# Side-chain changes in a minibinder against FliW

A phenylalanine near the C-terminus of FliW, a bacterial flagellar assembly factor, offers its ring to both helices of the 92-residue minibinder examined here. Around it lie other hydrophobic side chains and loops rich in charged and polar residues. All structures and binding outcomes below are computed predictions, and none comes from an experiment.

Target sequence: MKLTTVRFGEIDIDESRIFDFVLPLIGFDMLKKFVILEPNKETLFKWLQSVEDPGLAFPIISVSNLNFDYTIDLPDNVVEALKITNVESLLVMNITSIPQDDPKGTTINLLAPLVFNIDTQTAGQVVLSGSGYDISYPMFKNN

Starting binder sequence: EQNANFYDLSPGSPDFRKVRRWLREIFEDDPEVEVEVEILDVEKDYFDFEATVYKDGKEVGRRTLRAYTPALVALSAAIFANKALKKYEEEQ

Computed backbone of the complex, before any changes:
């Protein structure tokens, strides 16, 4: 299908790659359909693009690209909502905040990761209550 | 709509100087570390580039990467550099 985006213009996407956010992005609960743009290993920062709002996209990264352990325990209600039956179908990514003209100040939301189930094409933003993870964790040590 | 069309990452350009400046800022407390970026290809919406990481003048990592903006070029190069440096230190 053709998808209109502010950042990338018109792009072709496979409709089968659209995720249904059954657990909404916090602050954007009316927007349910998102696609991950450029999902290859050479692109460390990917874009979570709304299918419904051309101007809405978030820079996301996998913590596996970073130099620390990040262990998440998914609550039972998340497992049920995303219909998780196979951990190999899960993709976990985190939203980053990149200050204008100051990339050194970039932070990552470790408290509320995005969880994607590729088998069901469903996703959600999950708050890891009680984990101690920071919503604005500095990506670089000079914060 | 053409974000790559708004950027000039040729050597000596303002956007390329920003990439170099941002990398120096990120590693300002690690003077033994140098991260070099070479732009390999510019497409409509992204840059293919090579990041090369040095510690004390010795190359410790090299990787081809893709990013959508000059800021993401610098961030991706820095993230790779930190991973390459950690692997290098663990092998010492």
């Amino acid at each position: 299908m053709k998808l209109t985006t502010v950042r990338f213009g018109e792009i072709d996407i496979d409709e089968s790659r659209i995720f249904d956010f059954v657990l909404p992005l916090i602050g954007f609960d009316m927007l349910k359909k998102f696609v991950i743009l450029e999902p290859n290993k050479e692109t460390l920062f990917k874009w979570l693009q709304s299918v419904e709002d051309p101007g809405l996209a978030f820079p996301i990264i996998s913590v596996s690209n970073l130099n620390f352990d990040y262990t998440i325990d998914l609550p039972d209600n998340v497992v049920e909502a995303l219909k998780i039956t196979n951990v190999e179908s899960l993709l976990v990514m985190n939203i980053t905040s990149i200050p204008q003209d100051d990339p050194k100040g970039t932070t990552i939301n470790l408290l509320a990761p995005l969880v994607f189930n590729i088998d069901t094409q469903t996703a959600g933003q999950v708050v890891l209550s009680g984990s101690g993870y920071d919503i604005s964790y500095p990506m670089f040590k000079n914060n | 709509e053409q974000n790559a069309n708004f950027y000039d990452l040729s050597p000596g350009s303002p956007d390329f100087r920003k990439v170099r400046r941002w990398l120096r800022e990120i590693f300002e407390d690690d003077p033994e570390v140098e991260v070099e970026v070479e732009i390999l290809d510019v497409e409509k919406d992204y840059f293919d580039f090579e990041a090369t990481v040095y510690k004390d003048g010795k190359e410790v990592g090299r990787r081809t990467l893709r990013a959508y903006t000059p800021a993401l070029v610098a961030l991706s190069a820095a993230i790779f550099a930190n991973k390459a440096l950690k692997k290098y230190e663990e092998e010492q």

That phenylalanine is F140. At the start, binder helix 2 lies across it and target L44 and F45, helix 1 meets the target's D101–K104 loop, and strand 3 runs beside target E42. Each trial alters the working design, the best variant so far, and is compared with it.

## Trial 1: R66A

R66A, in strand 3, ranks better. The arginine forms a salt bridge with target E38 and rests against E42 and T43. Alanine gives these up, but keeps the backbone hydrogen bond to E42 and touches target K41. Binder Y46 now reaches target P39 and K41, and binder D48 pairs with K41, so the short side chain may let this target loop settle closer. R66A is carried forward.

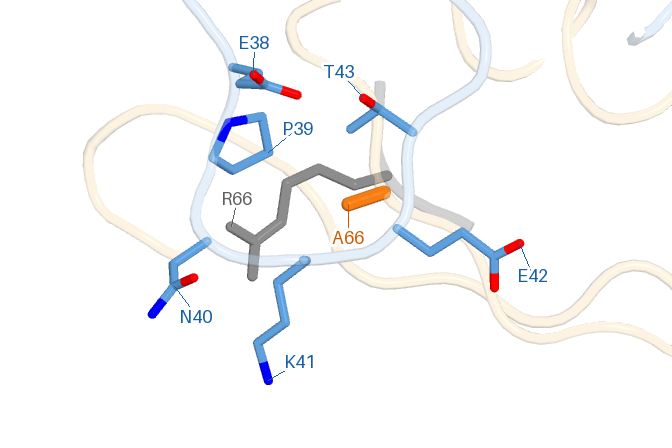
R66A beside target E38 through T43, with the old side chain gray, the new one orange and target residues blue. Here and below, any dashes link polar atoms that lie close in one sampled model; the text goes by what most predictions agree on, which may be fewer bonds.

## Trial 2: D48Y/L75W

D48Y/L75W ranks far worse and is dropped. In the working design, D48 on strand 2 pairs with target K41, and L75 on helix 2 sits among target F45, I98, P103 and F140. The variant cannot be placed reliably on the target, so its contacts are unknown. Tryptophan may fit that pocket poorly, but either change could be responsible.

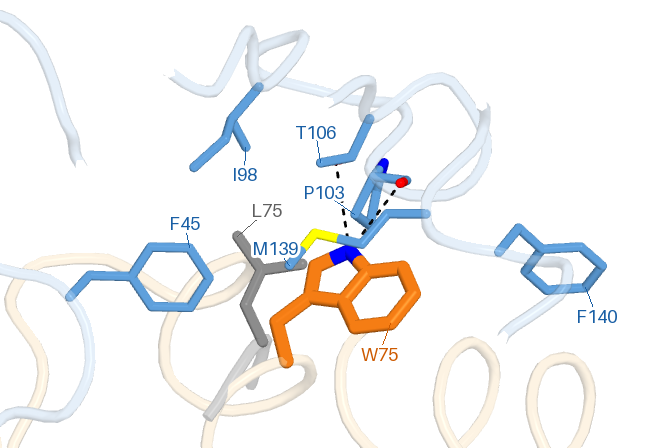
L75W with target F45, I98, P103 and F140.

## Trial 3: R63K/L75Y

R63K/L75Y leaves computed binding about level. Lysine on strand 3 preserves the salt bridge to target E42, and tyrosine meets the same hydrophobic residues as leucine. The pocket therefore seems able to accept an aromatic ring. Neither change is kept.

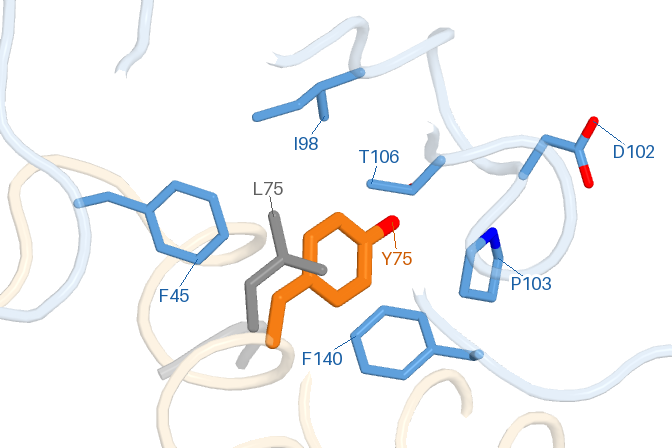
L75Y among target F45, I98, P103 and F140.

## Trial 4: Q2S/L65H

With Q2S/L65H, computed binding goes down. Binder Q2 only grazes target R7, whereas L65 on strand 3 lies against target E42 and L44. Neither replacement holds a lasting contact, and binder A66 loses its backbone bond to E42. The more polar histidine plausibly loosens the strand, although it is not tested alone. The pair is set aside.

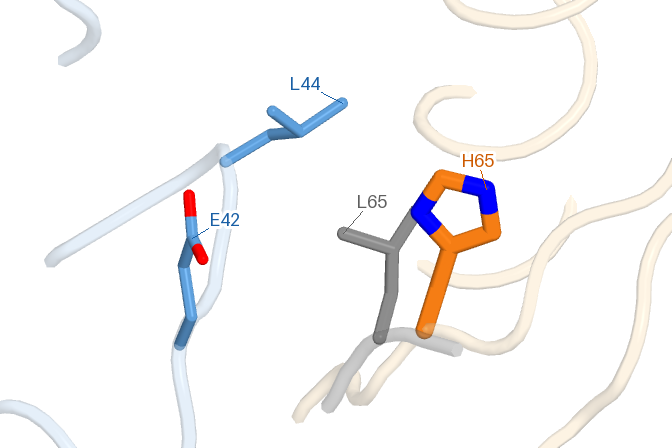
L65H near target E42 and L44.

## Trial 5: F6G/L75V

F6G/L75V is predicted to bind better. Binder loop position 6 has no stable target contact with either residue. Valine retains target F45, P103 and F140 but no longer reaches I98. Binder A71 comes against P103, while binder K18 and W22 lose their polar links to target D101. A smaller side chain may let helix 2 seat differently, but the credit belongs to the pair, and both changes enter the working design.

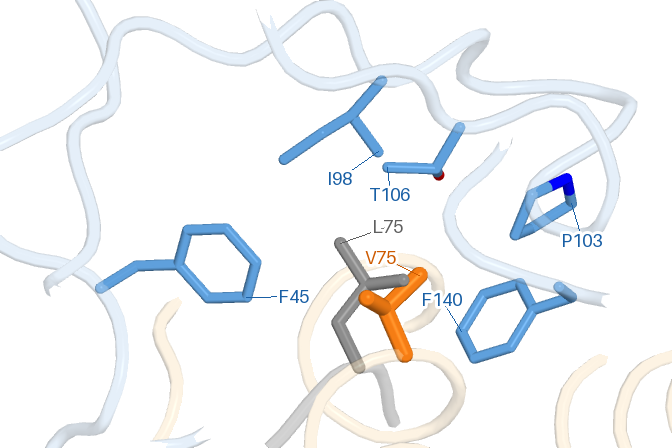
L75V with target F45, I98, P103 and F140.

## Trial 6: S76A/K83T

S76A/K83T, both in helix 2, is inferior by the score and is not kept. Alanine touches target L44 just as serine does. Threonine, however, only brushes target N65 and N67, whereas the longer lysine hydrogen-bonds to the backbone of target S64. That loss may contribute, as may the lost contact between binder A71 and target P103.

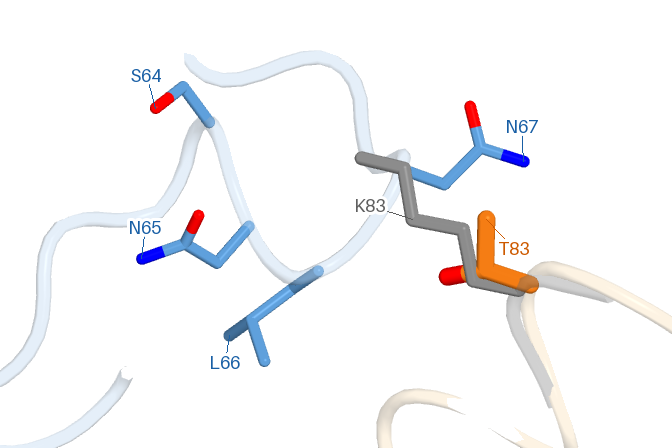
K83T beside target S64, N65, L66 and N67.

## Trial 7: W22E/E28Q

Computed binding goes down sharply with W22E/E28Q. W22 on helix 1 covers target D101 and P103. Glutamate keeps only P103 and brings negative charge toward an already acidic loop. Glutamine at binder loop position 28 also gives up a salt bridge to target K104. Either effect could matter, and both changes are discarded.

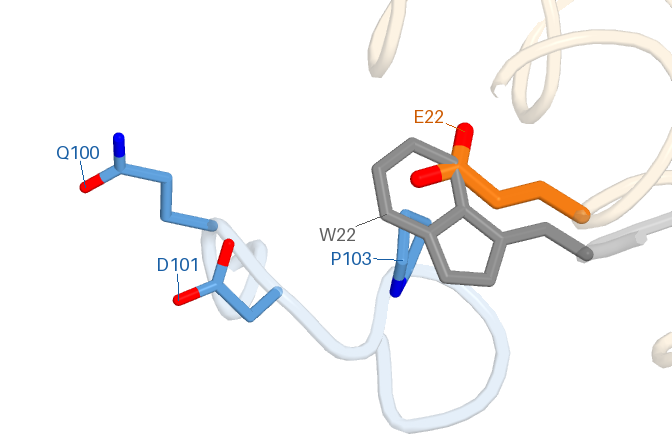
W22E next to target Q100, D101 and P103.

## Trial 8: D48V/Y68E

D48V/Y68E is predicted to be advantageous. By now binder D48 has no persistent target contact, and valine adds none. In the loop before helix 2, Y68 leans on target F8, P39 and W47. Glutamate keeps P39 and hydrogen-bonds to W47, whose ring NH suits a carboxylate partner. Binder D45 takes up contact with F8, and binder Y46 gains a hydrogen bond to target N40. These polar links may explain the gain, and both changes are carried forward.

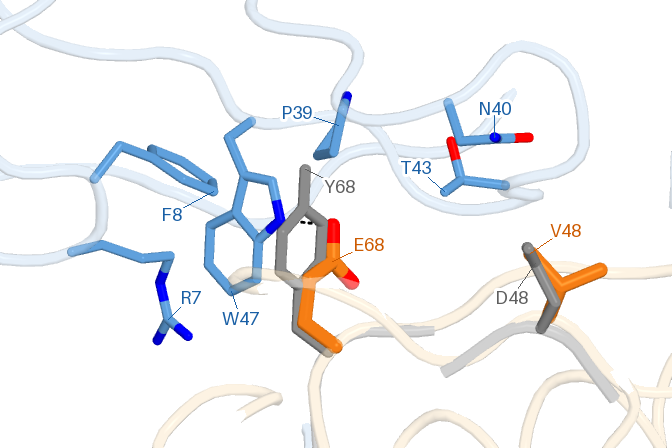
Y68E and D48V with target F8, P39, N40 and W47.

## Trial 9: A66R/A71W

A66R/A71W ranks worse and is dropped. Arginine still touches target N40 and E42 but lacks alanine's backbone bond to E42. On helix 2, A71 meets target Q100 and P103, while tryptophan meets only Q100. The hydrogen bonds from binder E68 to target W47 and from binder T69 to Q100 also vanish, suggesting that the added bulk displaces neighbors.

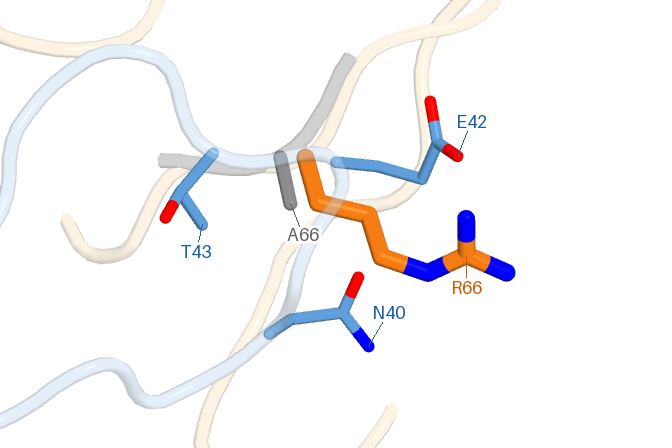
A66R beside target N40, E42 and T43.

## Trial 10: F27L/A71F

F27L/A71F is predicted to bind worse. Position 27 on helix 1 has no regular target partner before or after. Phenylalanine at 71 spreads along the target loop from I98 to P103, yet binder T69 loses its bond to target Q100, and binder D45 leaves target F8. Broader contact at one position need not improve the whole interface. The working design stands.

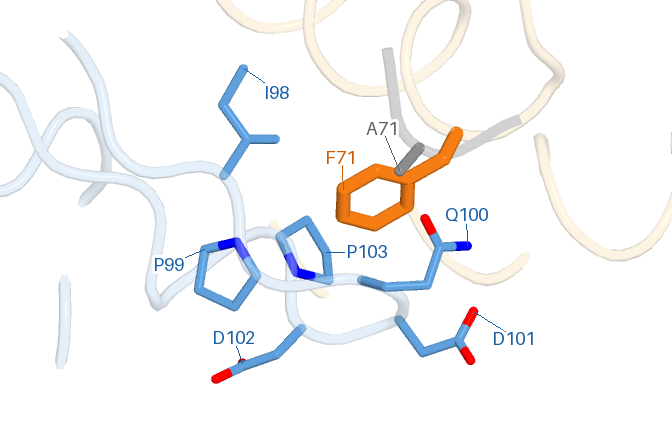
A71F along target I98 through P103.

## Trial 11: T69Y/N82L

T69Y/N82L is predicted to be tolerated, with no clear gain. Tyrosine trades the binder loop's hydrogen bond to target Q100 for packing against target R7, W47 and Q100. Leucine on helix 2 keeps the backbone bond to target N67 and adds contact with F140. Gains and losses may cancel, and neither change is adopted.

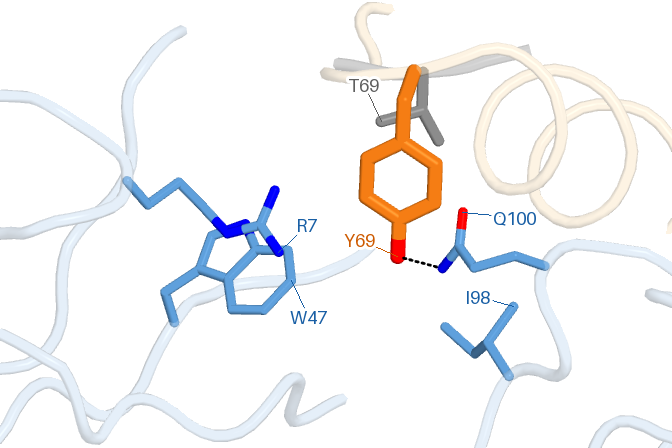
T69Y with target R7, W47, I98 and Q100.

## Trial 12: E38D

E38D, on binder strand 1, ranks about the same and is not kept. Neither glutamate nor aspartate engages the target here, which fits the flat result.

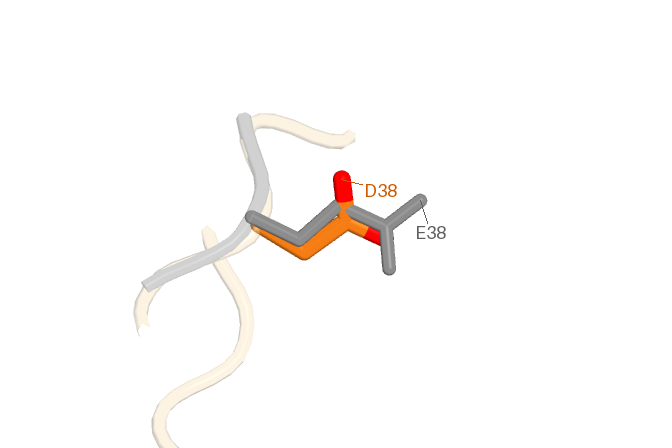
Binder change E38D, with no target residue near enough to draw.

## Trial 13: D30Q

Computed binding is essentially unchanged by D30Q. The neutral amide removes a salt bridge between this binder loop and target K141, suggesting that the pairing contributes little. D30 stays.

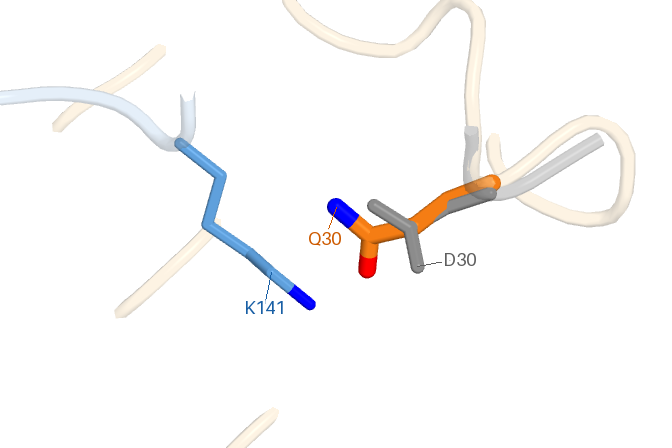
D30Q near target K141.

## Trial 14: A66E/K86D

A66E/K86D is predicted to be damaging. Glutamate keeps alanine's contacts and adds a hydrogen bond to the backbone of target E42. On helix 2, aspartate still bonds to target N67, though no longer to its backbone. The cost may lie nearby, where binder D45 and Y46 lose target F8 and P39, respectively, and binder E68 loses its bond to target W47. Both changes are left behind.

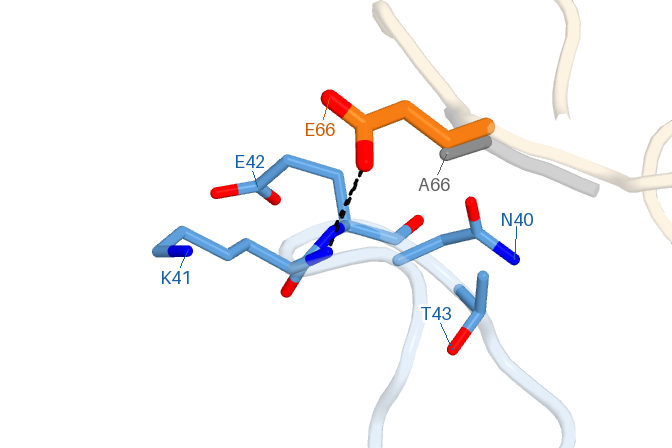
A66E beside target N40, K41, E42 and T43.

## Trial 15: D30E

D30E is about equal by the score. The longer glutamate preserves the salt bridge to target K141 and also rests against that lysine, with no evident benefit. The working design retains aspartate.

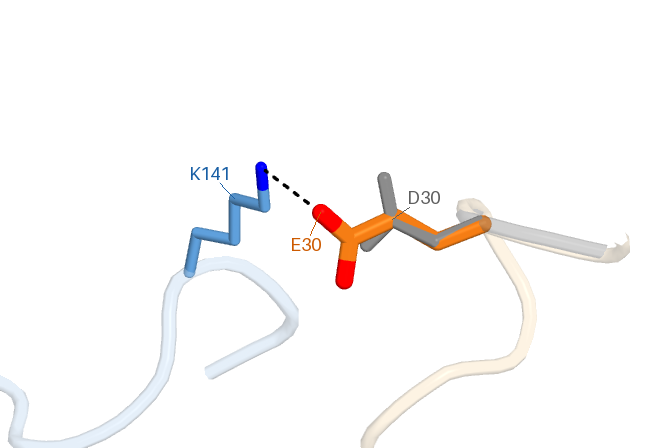
D30E beside target K141.

## Trial 16: D30E/T52V

D30E/T52V ranks roughly level with the working design. Glutamate again pairs with target K141, and position 52 on strand 2 has no lasting target contact as threonine or valine. Neither change is taken up.

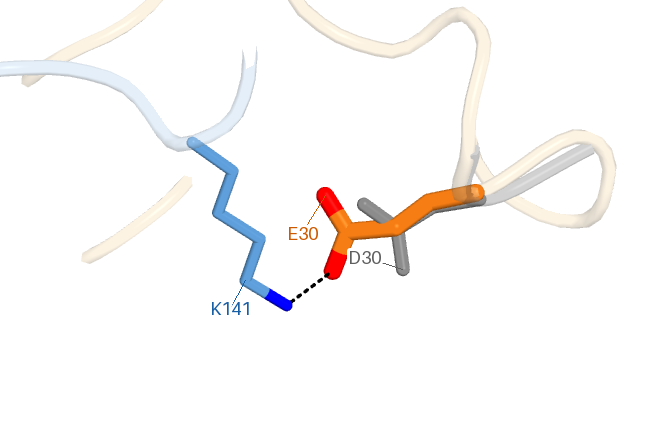
D30E with target K141.

## Trial 17: S76F/I79L

S76F/I79L, on helix 2, is predicted to bind far worse and is discarded. Serine touches only target L44, while phenylalanine extends to T43 and F45. Leucine at 79 keeps target L44, M139 and F140 but loses isoleucine's contacts with F45, N65 and L66. Binder K83 also loses its bond to the backbone of target L66. The ring may prop the helix away, or leucine's shape may fit less well; this trial cannot separate the two.

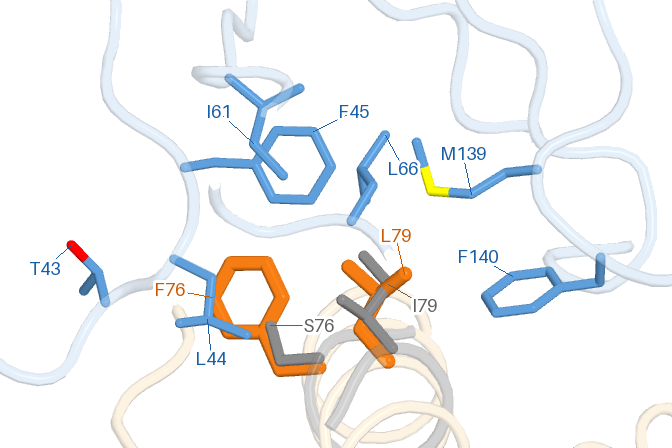
I79L and S76F among target T43, L44, F45, L66, M139 and F140.

## The final design

The best design overall comes from trial 8. It carries F6G/D48V/R66A/Y68E/L75V and ranks far better than the start, with a confidently modelled interface.

Final binder sequence: EQNANGYDLSPGSPDFRKVRRWLREIFEDDPEVEVEVEILDVEKDYFVFEATVYKDGKEVGRRTLAAETPALVAVSAAIFANKALKKYEEEQ

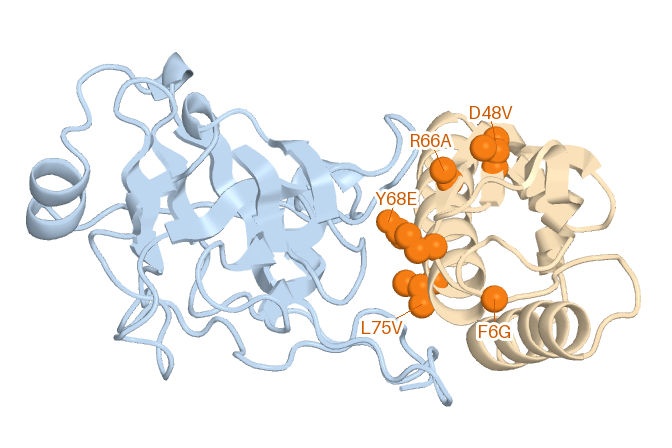
The final complex, with FliW pale blue, the binder pale orange and side chains that differ from the start as orange spheres.

## What FliW wants from a binder

The predictions favor a hydrophobic face on helix 2, where L72, V75, A78 and I79 together cover target L44, F45, I98, P103 and F140. Binder L65 extends this surface at L44, and binder W22 and I26 extend it at P103 and F140. Valine is the preferred residue at 75, though tyrosine appears tolerable in place of leucine.

Around that core, they favor small residues and well-placed hydrogen bonds. Alanine at binder 66, with its backbone bonded to target E42, is the only gain shown by a single change. Paired changes suggest keeping binder 71 and 76 small, glutamate at 68 facing target W47, and lysines at 83 and 86 reaching the target backbone from S64 to N67. Binder positions 30, 38 and 52 seem indifferent to the changes tried.

The predictions disfavor variants with long charged side chains at binder 66, aromatic rings at 71 or 76, tryptophan at 75, or polar replacements for W22 and L65. Apart from arginine at 66, each was tested only alongside another change, so these cautions remain inferences.